# Recognition of RlpA by a helical minibinder

The target is the probable endolytic peptidoglycan transglycosylase RlpA from Sphingobacteriaceae, or possibly one domain of it.

Target sequence: MKYFLLLSFCLVFTQVKAQRSGPSNDPDNIEKTVLATYYHRKFEGRRTSSGVKYRAKQLTAAHRTLPMGTLITVTNPDNGKSVIVKVNDRGPFSKKLAIDLSESAAKQIGIYHKGIASVNLNYTLE

Starting minibinder, 86 residues: EEREEAFEEMFEILRSGSPMIALVILHQLLRLMKDADFDDEKLDDMSHDELIEALAELAESLSDEQREDLFDMVEDFAEMEREDQQ

Predicted complex (target, then binder):
Amino acid sequence: MKYFLLLSFCLVFTQVKAQRSGPSNDPDNIEKTVLATYYHRKFEGRRTSSGVKYRAKQLTAAHRTLPMGTLITVTNPDNGKSVIVKVNDRGPFSKKLAIDLSESAAKQIGIYHKGIASVNLNYTLE
Amino acid sequence: EEREEAFEEMFEILRSGSPMIALVILHQLLRLMKDADFDDEKLDDMSHDELIEALAELAESLSDEQREDLFDMVEDFAEMEREDQQ
């Protein structure tokens, strides 16, 4: 393990890097390219499958199978923008679609006006 | 009467649009209704005409609020398609 005294720029990283060294080849880490939609504005205030209300300004998503509370990094490959969303709902119920994003998440990665967009998902199974 | 004319205009918009937009609208409308018994594999196999027919059948059972939600979805997606083609 190489720490700090060599370059002094990894003080913050020592706690994180001590857990693992080298590339992120964690077998529980999943990365895939999928089709995404986002909630229509009429969903505001409707209860999700988790029981909480959908809020367009929160960074959340629907997924068919991932546990509630799972964090997903969603990247738009066309512009490289990313957002982290929390799974709080079930769906979408078409196998052609893997994820429904909140409106704010879709806006942050620049897919709000496309209806359906290809995105990269990155998440860790627990 | 006036309701029937609005439906006809909406379905003309859906027929002129893409099949994927009809799929998204049907999917989202079913989620707003919390239809837990819906078979999602059926959505994947539906043609454009079948999606529109399913929306037409569903619209007959919608409440006034749900019908307004459907009209708003169709109008919003039609605007998106026009902007994409400019």

The target site combines nonpolar surfaces (F43, P92, F93, I116), acidic residues (D89, D100) and a basic edge (R41, K42, R46). Binder helix 2 crosses the nonpolar surfaces and pairs its R31 with the acids. Helix 3 meets the target loop from F93 to K96, and helix 5 presents carboxylates to the basic edge.

All structures and binding effects here are computed, not measured. Each step makes substitutions in the current lead, the best binder so far.

## The F93 loop

Step 1 is A6G+D40M. Binder A6 has no lasting target contact, and D40 lies against target F93. Predicted binding is improved, and the variant becomes the current lead. M40 still rests on F93, while G6 makes no steady contact. Methionine plausibly suits an aromatic neighbour better than a carboxylate, which is costly to strip of water, but the pair must share the credit.

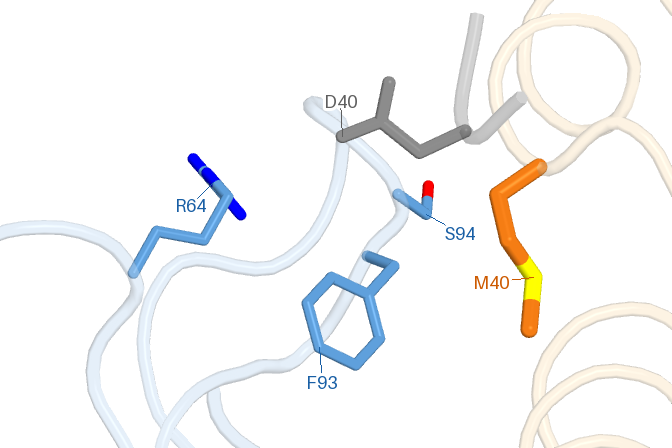
D40M near target R64, F93 and S94, with the old side chain gray, the new one orange and target residues blue. These views use one predicted model apiece and draw its polar contacts as dashes; only those that persist from model to model count as bonds in the text.

Step 2 tries H27N+S47D. Binder H27 sits against target P92 and F93 and hydrogen-bonds to the F93 backbone; S47, in a loop, has no steady partner. Predicted affinity falls sharply, and the lead stands. The variant cannot be placed reliably on the target, so any explanation, whether the lost ring or the added charge, is conjecture.

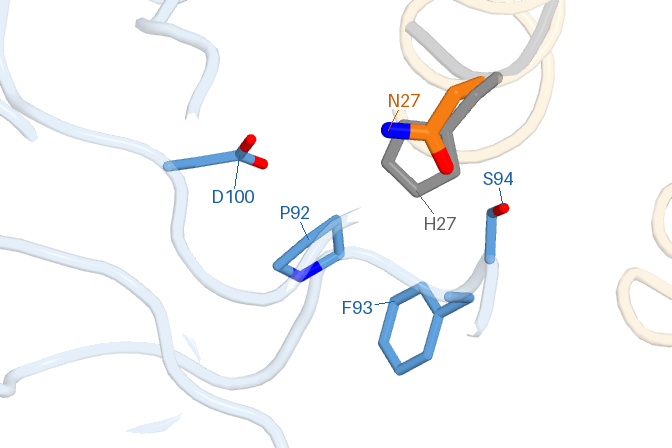
H27N superimposed on the lead's pose, with target P92, F93, S94 and D100.

## The surface around target H113

In step 3, E75R+M80I alters helix 5, where E75 stays clear of the target and M80 touches target Y38, Y112 and H113. Predicted binding is essentially unchanged, and neither substitution is kept. R75 finds no partner, while I80 meets target H113 and K114, perhaps exchanging one modest patch for another.

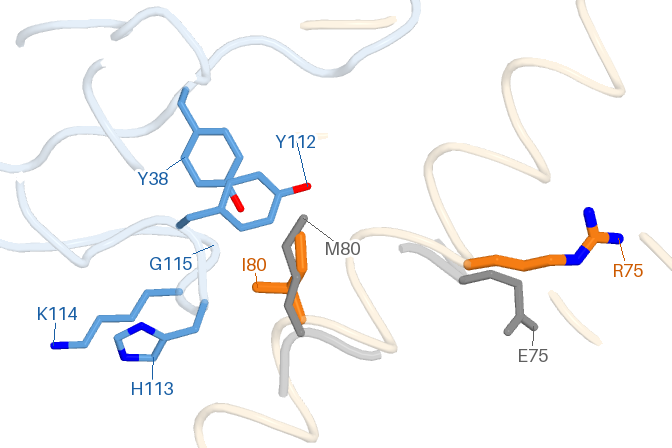
M80I and E75R, with target Y38 and Y112 through G115.

Step 4 makes D84N at the end of helix 5, where D84 only grazes target H113 and K114. Predicted affinity rises, and N84 joins the lead. It hydrogen-bonds to the H113 backbone, and binder D72 gains a salt bridge to target R41. Unlike a carboxylate, an amide can donate a hydrogen bond, which may explain the benefit.

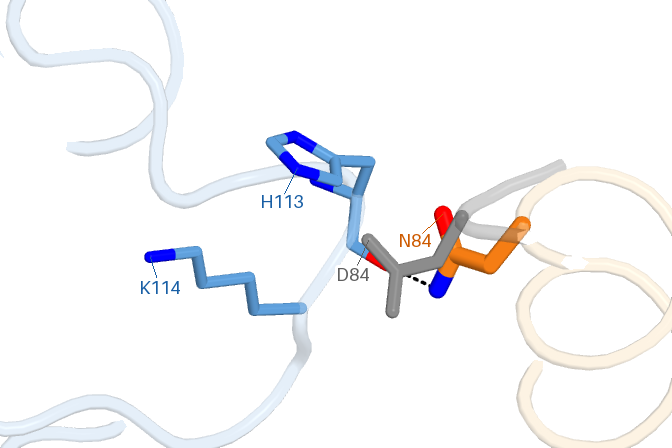
D84N beside target H113 and K114.

Step 5 is L23H+M80V. In the current lead, L23 of helix 2 contacts target S94, and M80 now lies on target G115. Predicted binding is greatly reduced, so both are discarded. H23 adds a hydrogen bond to S94, and V80 shifts to target H113 and K114. Burying a polar ring may cost more than that bond repays, or valine may be too short.

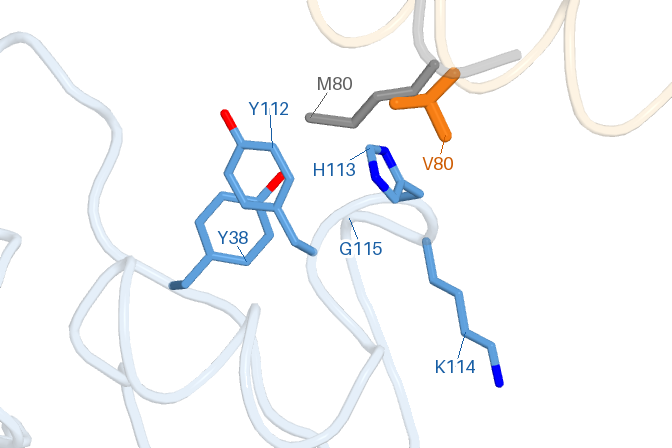
M80V with target Y38 and Y112 through G115.

## The basic edge and target F43

Step 6 combines L32I+D76E. Binder L32 nestles against target K42, F43 and R46, while D76 hydrogen-bonds to target H40 and pairs with R41. The result is a steep fall in predicted affinity, and the lead is retained. I32 keeps its backbone bond to R46 but packs only against F43; E76 keeps the salt bridge but loses H40. Binder R31 also loses its bond to the target R90 backbone. Both substitutions preserve chemical class, suggesting that branching or reach matters.

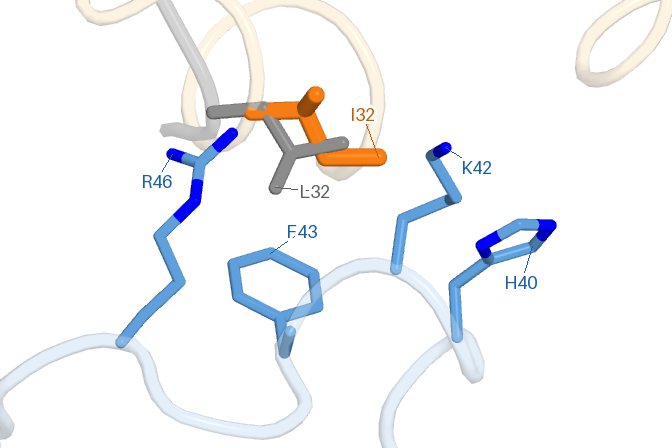
L32I among target H40, K42, F43 and R46.

Step 7, D72W+D76T, replaces D72, which forms salt bridges with target R41 and K42, and D76, the partner of target H40 and R41. Predicted binding is much reduced, and the pair is dropped. No dependable bound arrangement emerges. Removing acids opposite a basic surface is a likely cause, though tryptophan's bulk could contribute.

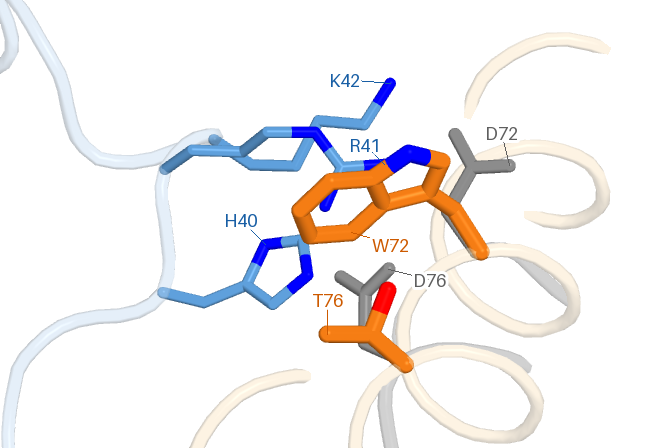
D72W and D76T overlaid on the lead's pose, with target H40, R41 and K42.

Step 8 brings M20A+Q28H to helix 2. M20 lies along target K96 and L97; Q28 touches target F43 and hydrogen-bonds to the Y38 backbone. Predicted affinity falls far below that of the lead, which stays. H28 preserves glutamine's contacts, but A20 merely brushes target I116, and binder H27 and R31 no longer pack against target F93. Losing methionine's bulk or accommodating a rigid ring may shift the helix.

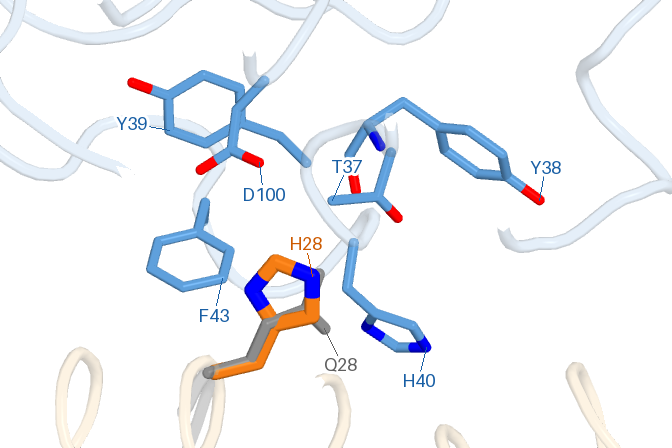
Q28H with target T37 through H40, F43 and D100.

Step 9 places S63D in a binder loop with no persistent target contact. Predicted binding is about the same, and serine is retained. D63 also lacks a partner, so its charge is probably too remote to matter.

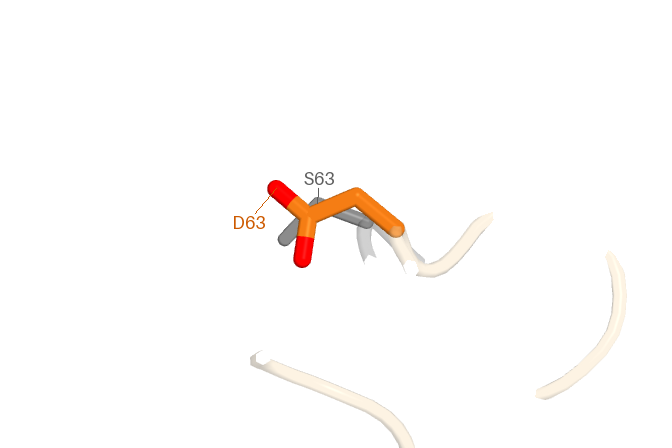
S63D, with no target residue near enough to be drawn.

Step 10 is L32F+N84D. Binder L32 contacts target K42, F43 and R46, and N84 bonds to the target H113 backbone. A large reduction in predicted binding leaves the lead in place. F32 trades K42 for target Y39, binder R31 loses its packing with F43, and D84 only skims target K114. Undoing step 4 probably contributes, and the larger ring may also crowd R31.

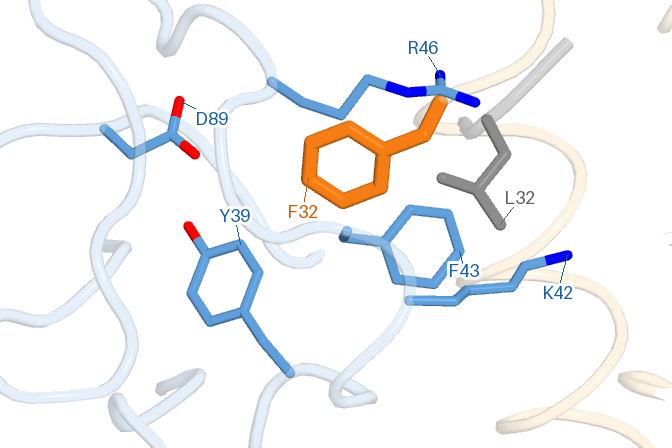
L32F with target Y39, K42, F43, R46 and D89.

## The flanking loops, around target I116 and F93

Step 11 applies M73I+M80I to helix 5, where M73 rests on target H40 and M80 on target G115. Predicted binding is improved, and both enter the lead. I73 keeps H40, and I80 spans target K114 and G115. Binder I21 now reaches target I116, while Q28 and the D72 backbone gain hydrogen bonds to H40, although D72 loses target R41. The less flexible isoleucines may seat the helices better. Since M80I brings no evident gain in step 3, the benefit may depend on I73 or on the changed context.

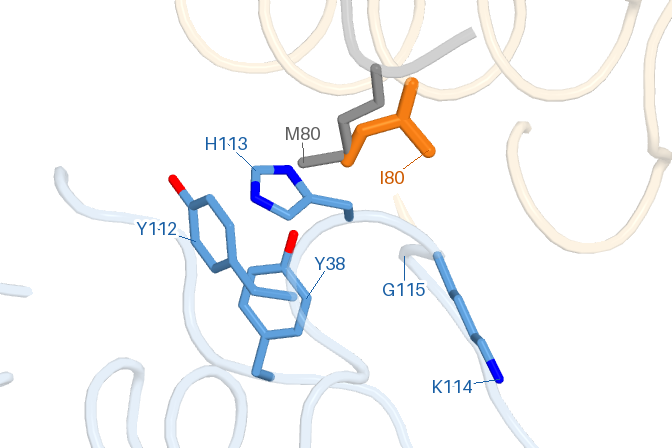
M80I beside target Y38 and Y112 through G115.

Step 12 tests P19T+E41D. Binder P19, early in helix 2, has no steady target contact, and E41 of helix 3 lightly touches target F93 and K95. Predicted affinity falls markedly, and neither is adopted. Neither new residue engages the target, while binder M20 loses target K96 and L97, and I21 loses I116. Replacing proline may alter how the helix begins, though the shorter acid could also matter.

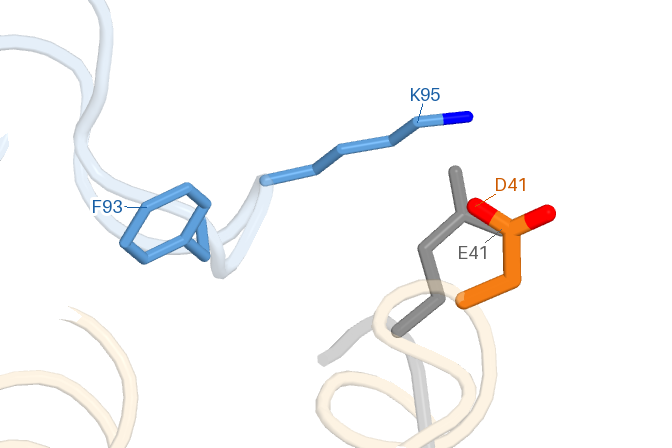
E41D with target F93 and K95.

In step 13, M20L+H27N changes the binder residues that meet target K96 and L97, and P92 and F93, respectively. Predicted binding is reduced, and the lead holds. L20 moves to target I116. N27 retains P92 and the F93 backbone bond, touches L97 and hydrogen-bonds to target D100, but stops packing against F93. Binder L32 also lets go of target K42 and R46, and these losses may outweigh the gains.

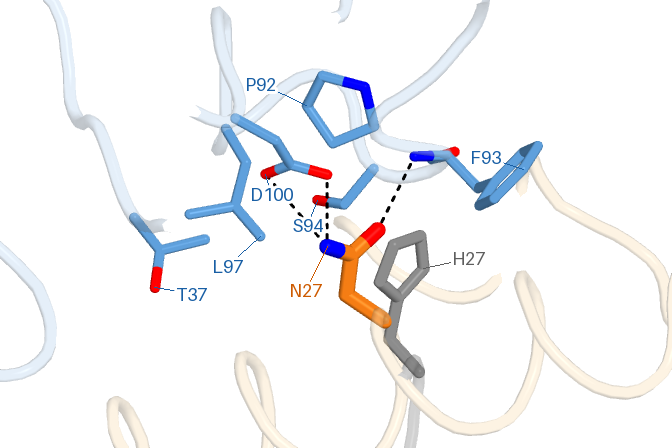
H27N with target T37, P92, F93, S94, L97 and D100.

Step 14 is I21N, at a helix 2 position resting on target I116. The predicted loss of affinity is large, so isoleucine stays. N21 scarcely reaches I116, binder Q28 loses its bond to target H40, and I80 leaves target G115. A polar amide is probably a poor replacement in this hydrocarbon contact.

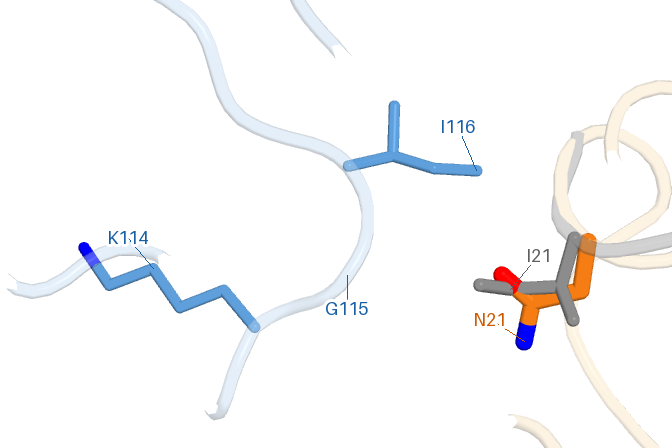
I21N near target K114, G115 and I116.

## Helices 2 and 3 and their periphery

Step 15, D39S+E83A, removes acids from the loop before helix 3 and from helix 5, neither in steady contact with the target. Predicted affinity hardly moves, and the lead is kept. S39 and A83 are equally unengaged, suggesting that these charges contribute little.

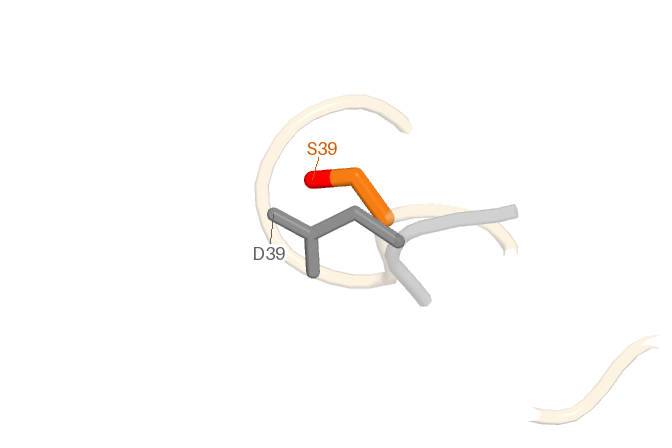
D39S, with no target residue within drawing range.

Step 16 introduces M33R in helix 2, where methionine has no regular target partner. Predicted binding is strongly reduced, and the substitution is set aside. R33 has no partner either, so direct contacts do not explain the result. Elsewhere, binder M20 loses target L97, I21 loses I116, and H27 loses its bond to the F93 backbone. The charge may disturb the binder's own packing.

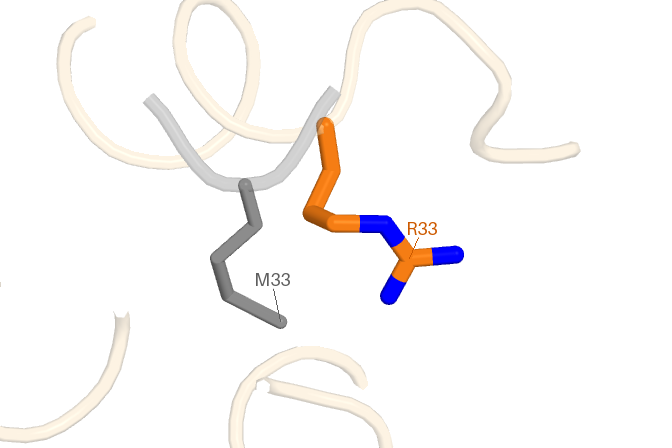
M33R, with no target residue close enough to show.

Step 17 pairs H27N+L43V. Binder H27 contacts target P92 and F93, while L43 of helix 3 makes no sustained contact. Predicted binding is roughly unchanged, and the variant is not taken forward. N27 makes the same contacts as in step 13, V43 reaches target S94, and binder L30 now covers F93. Asparagine can thus be tolerated, perhaps through compensating packing, so the losses in steps 2 and 13 cannot be assigned to it alone.

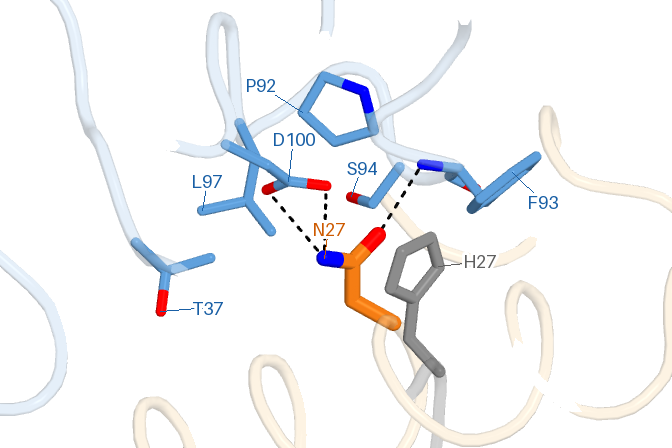
H27N among target T37, P92, F93, S94, L97 and D100.

## The whole interface

The best design is the lead from step 11, carrying A6G+D40M+M73I+M80I+D84N. Its predicted binding is greatly improved over the start, and its interface is modelled with confidence.

Final sequence: EEREEGFEEMFEILRSGSPMIALVILHQLLRLMKDADFDMEKLDDMSHDELIEALAELAESLSDEQREDLFDIVEDFAEIERENQQ

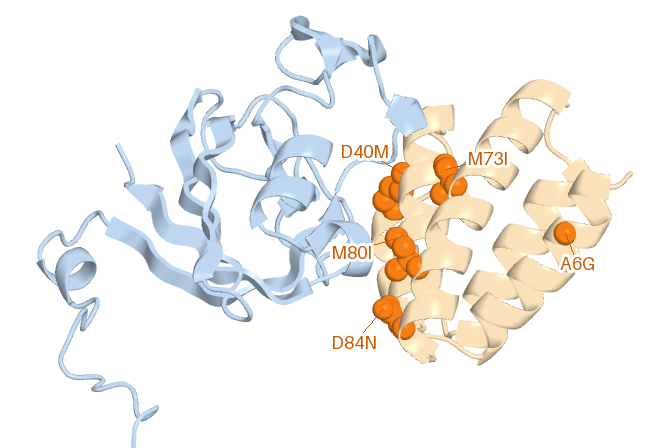
The final complex, with the target pale blue, the binder pale orange and side chains that differ from the start as orange spheres.

The predictions favor a helix 2 with nonpolar residues surrounding a polar centre. Binder M20 covers target K96 and L97, binder I21 and V24 meet I116, and binder L32 fits against K42, F43 and R46. Between them, binder H27 and Q28 hydrogen-bond to the target backbone, and R31 pairs with target D89 and D100. The case for V24, R31 and D44, which grips target S94 through K96, rests on modelled contacts alone, since none is varied.

On helix 5, the predictions favor aspartates at 69, 72 and 76 opposite the basic edge (69 is untested), with isoleucines together at 73 and 80. Asparagine is preferred to aspartate at 84, although its hydrogen bond does not persist in the final model. On helix 3, methionine at 40 appears to suit target F93.

The clearest changes to avoid are a polar amide at binder position 21 and arginine at 33. Paired substitutions also advise caution about shrinking M20, reshaping L32, removing the acids at 72 and 76, or altering P19, L23, Q28 and E41. Even residues with no target contact can matter to predicted affinity, probably by holding the contacting ones in place.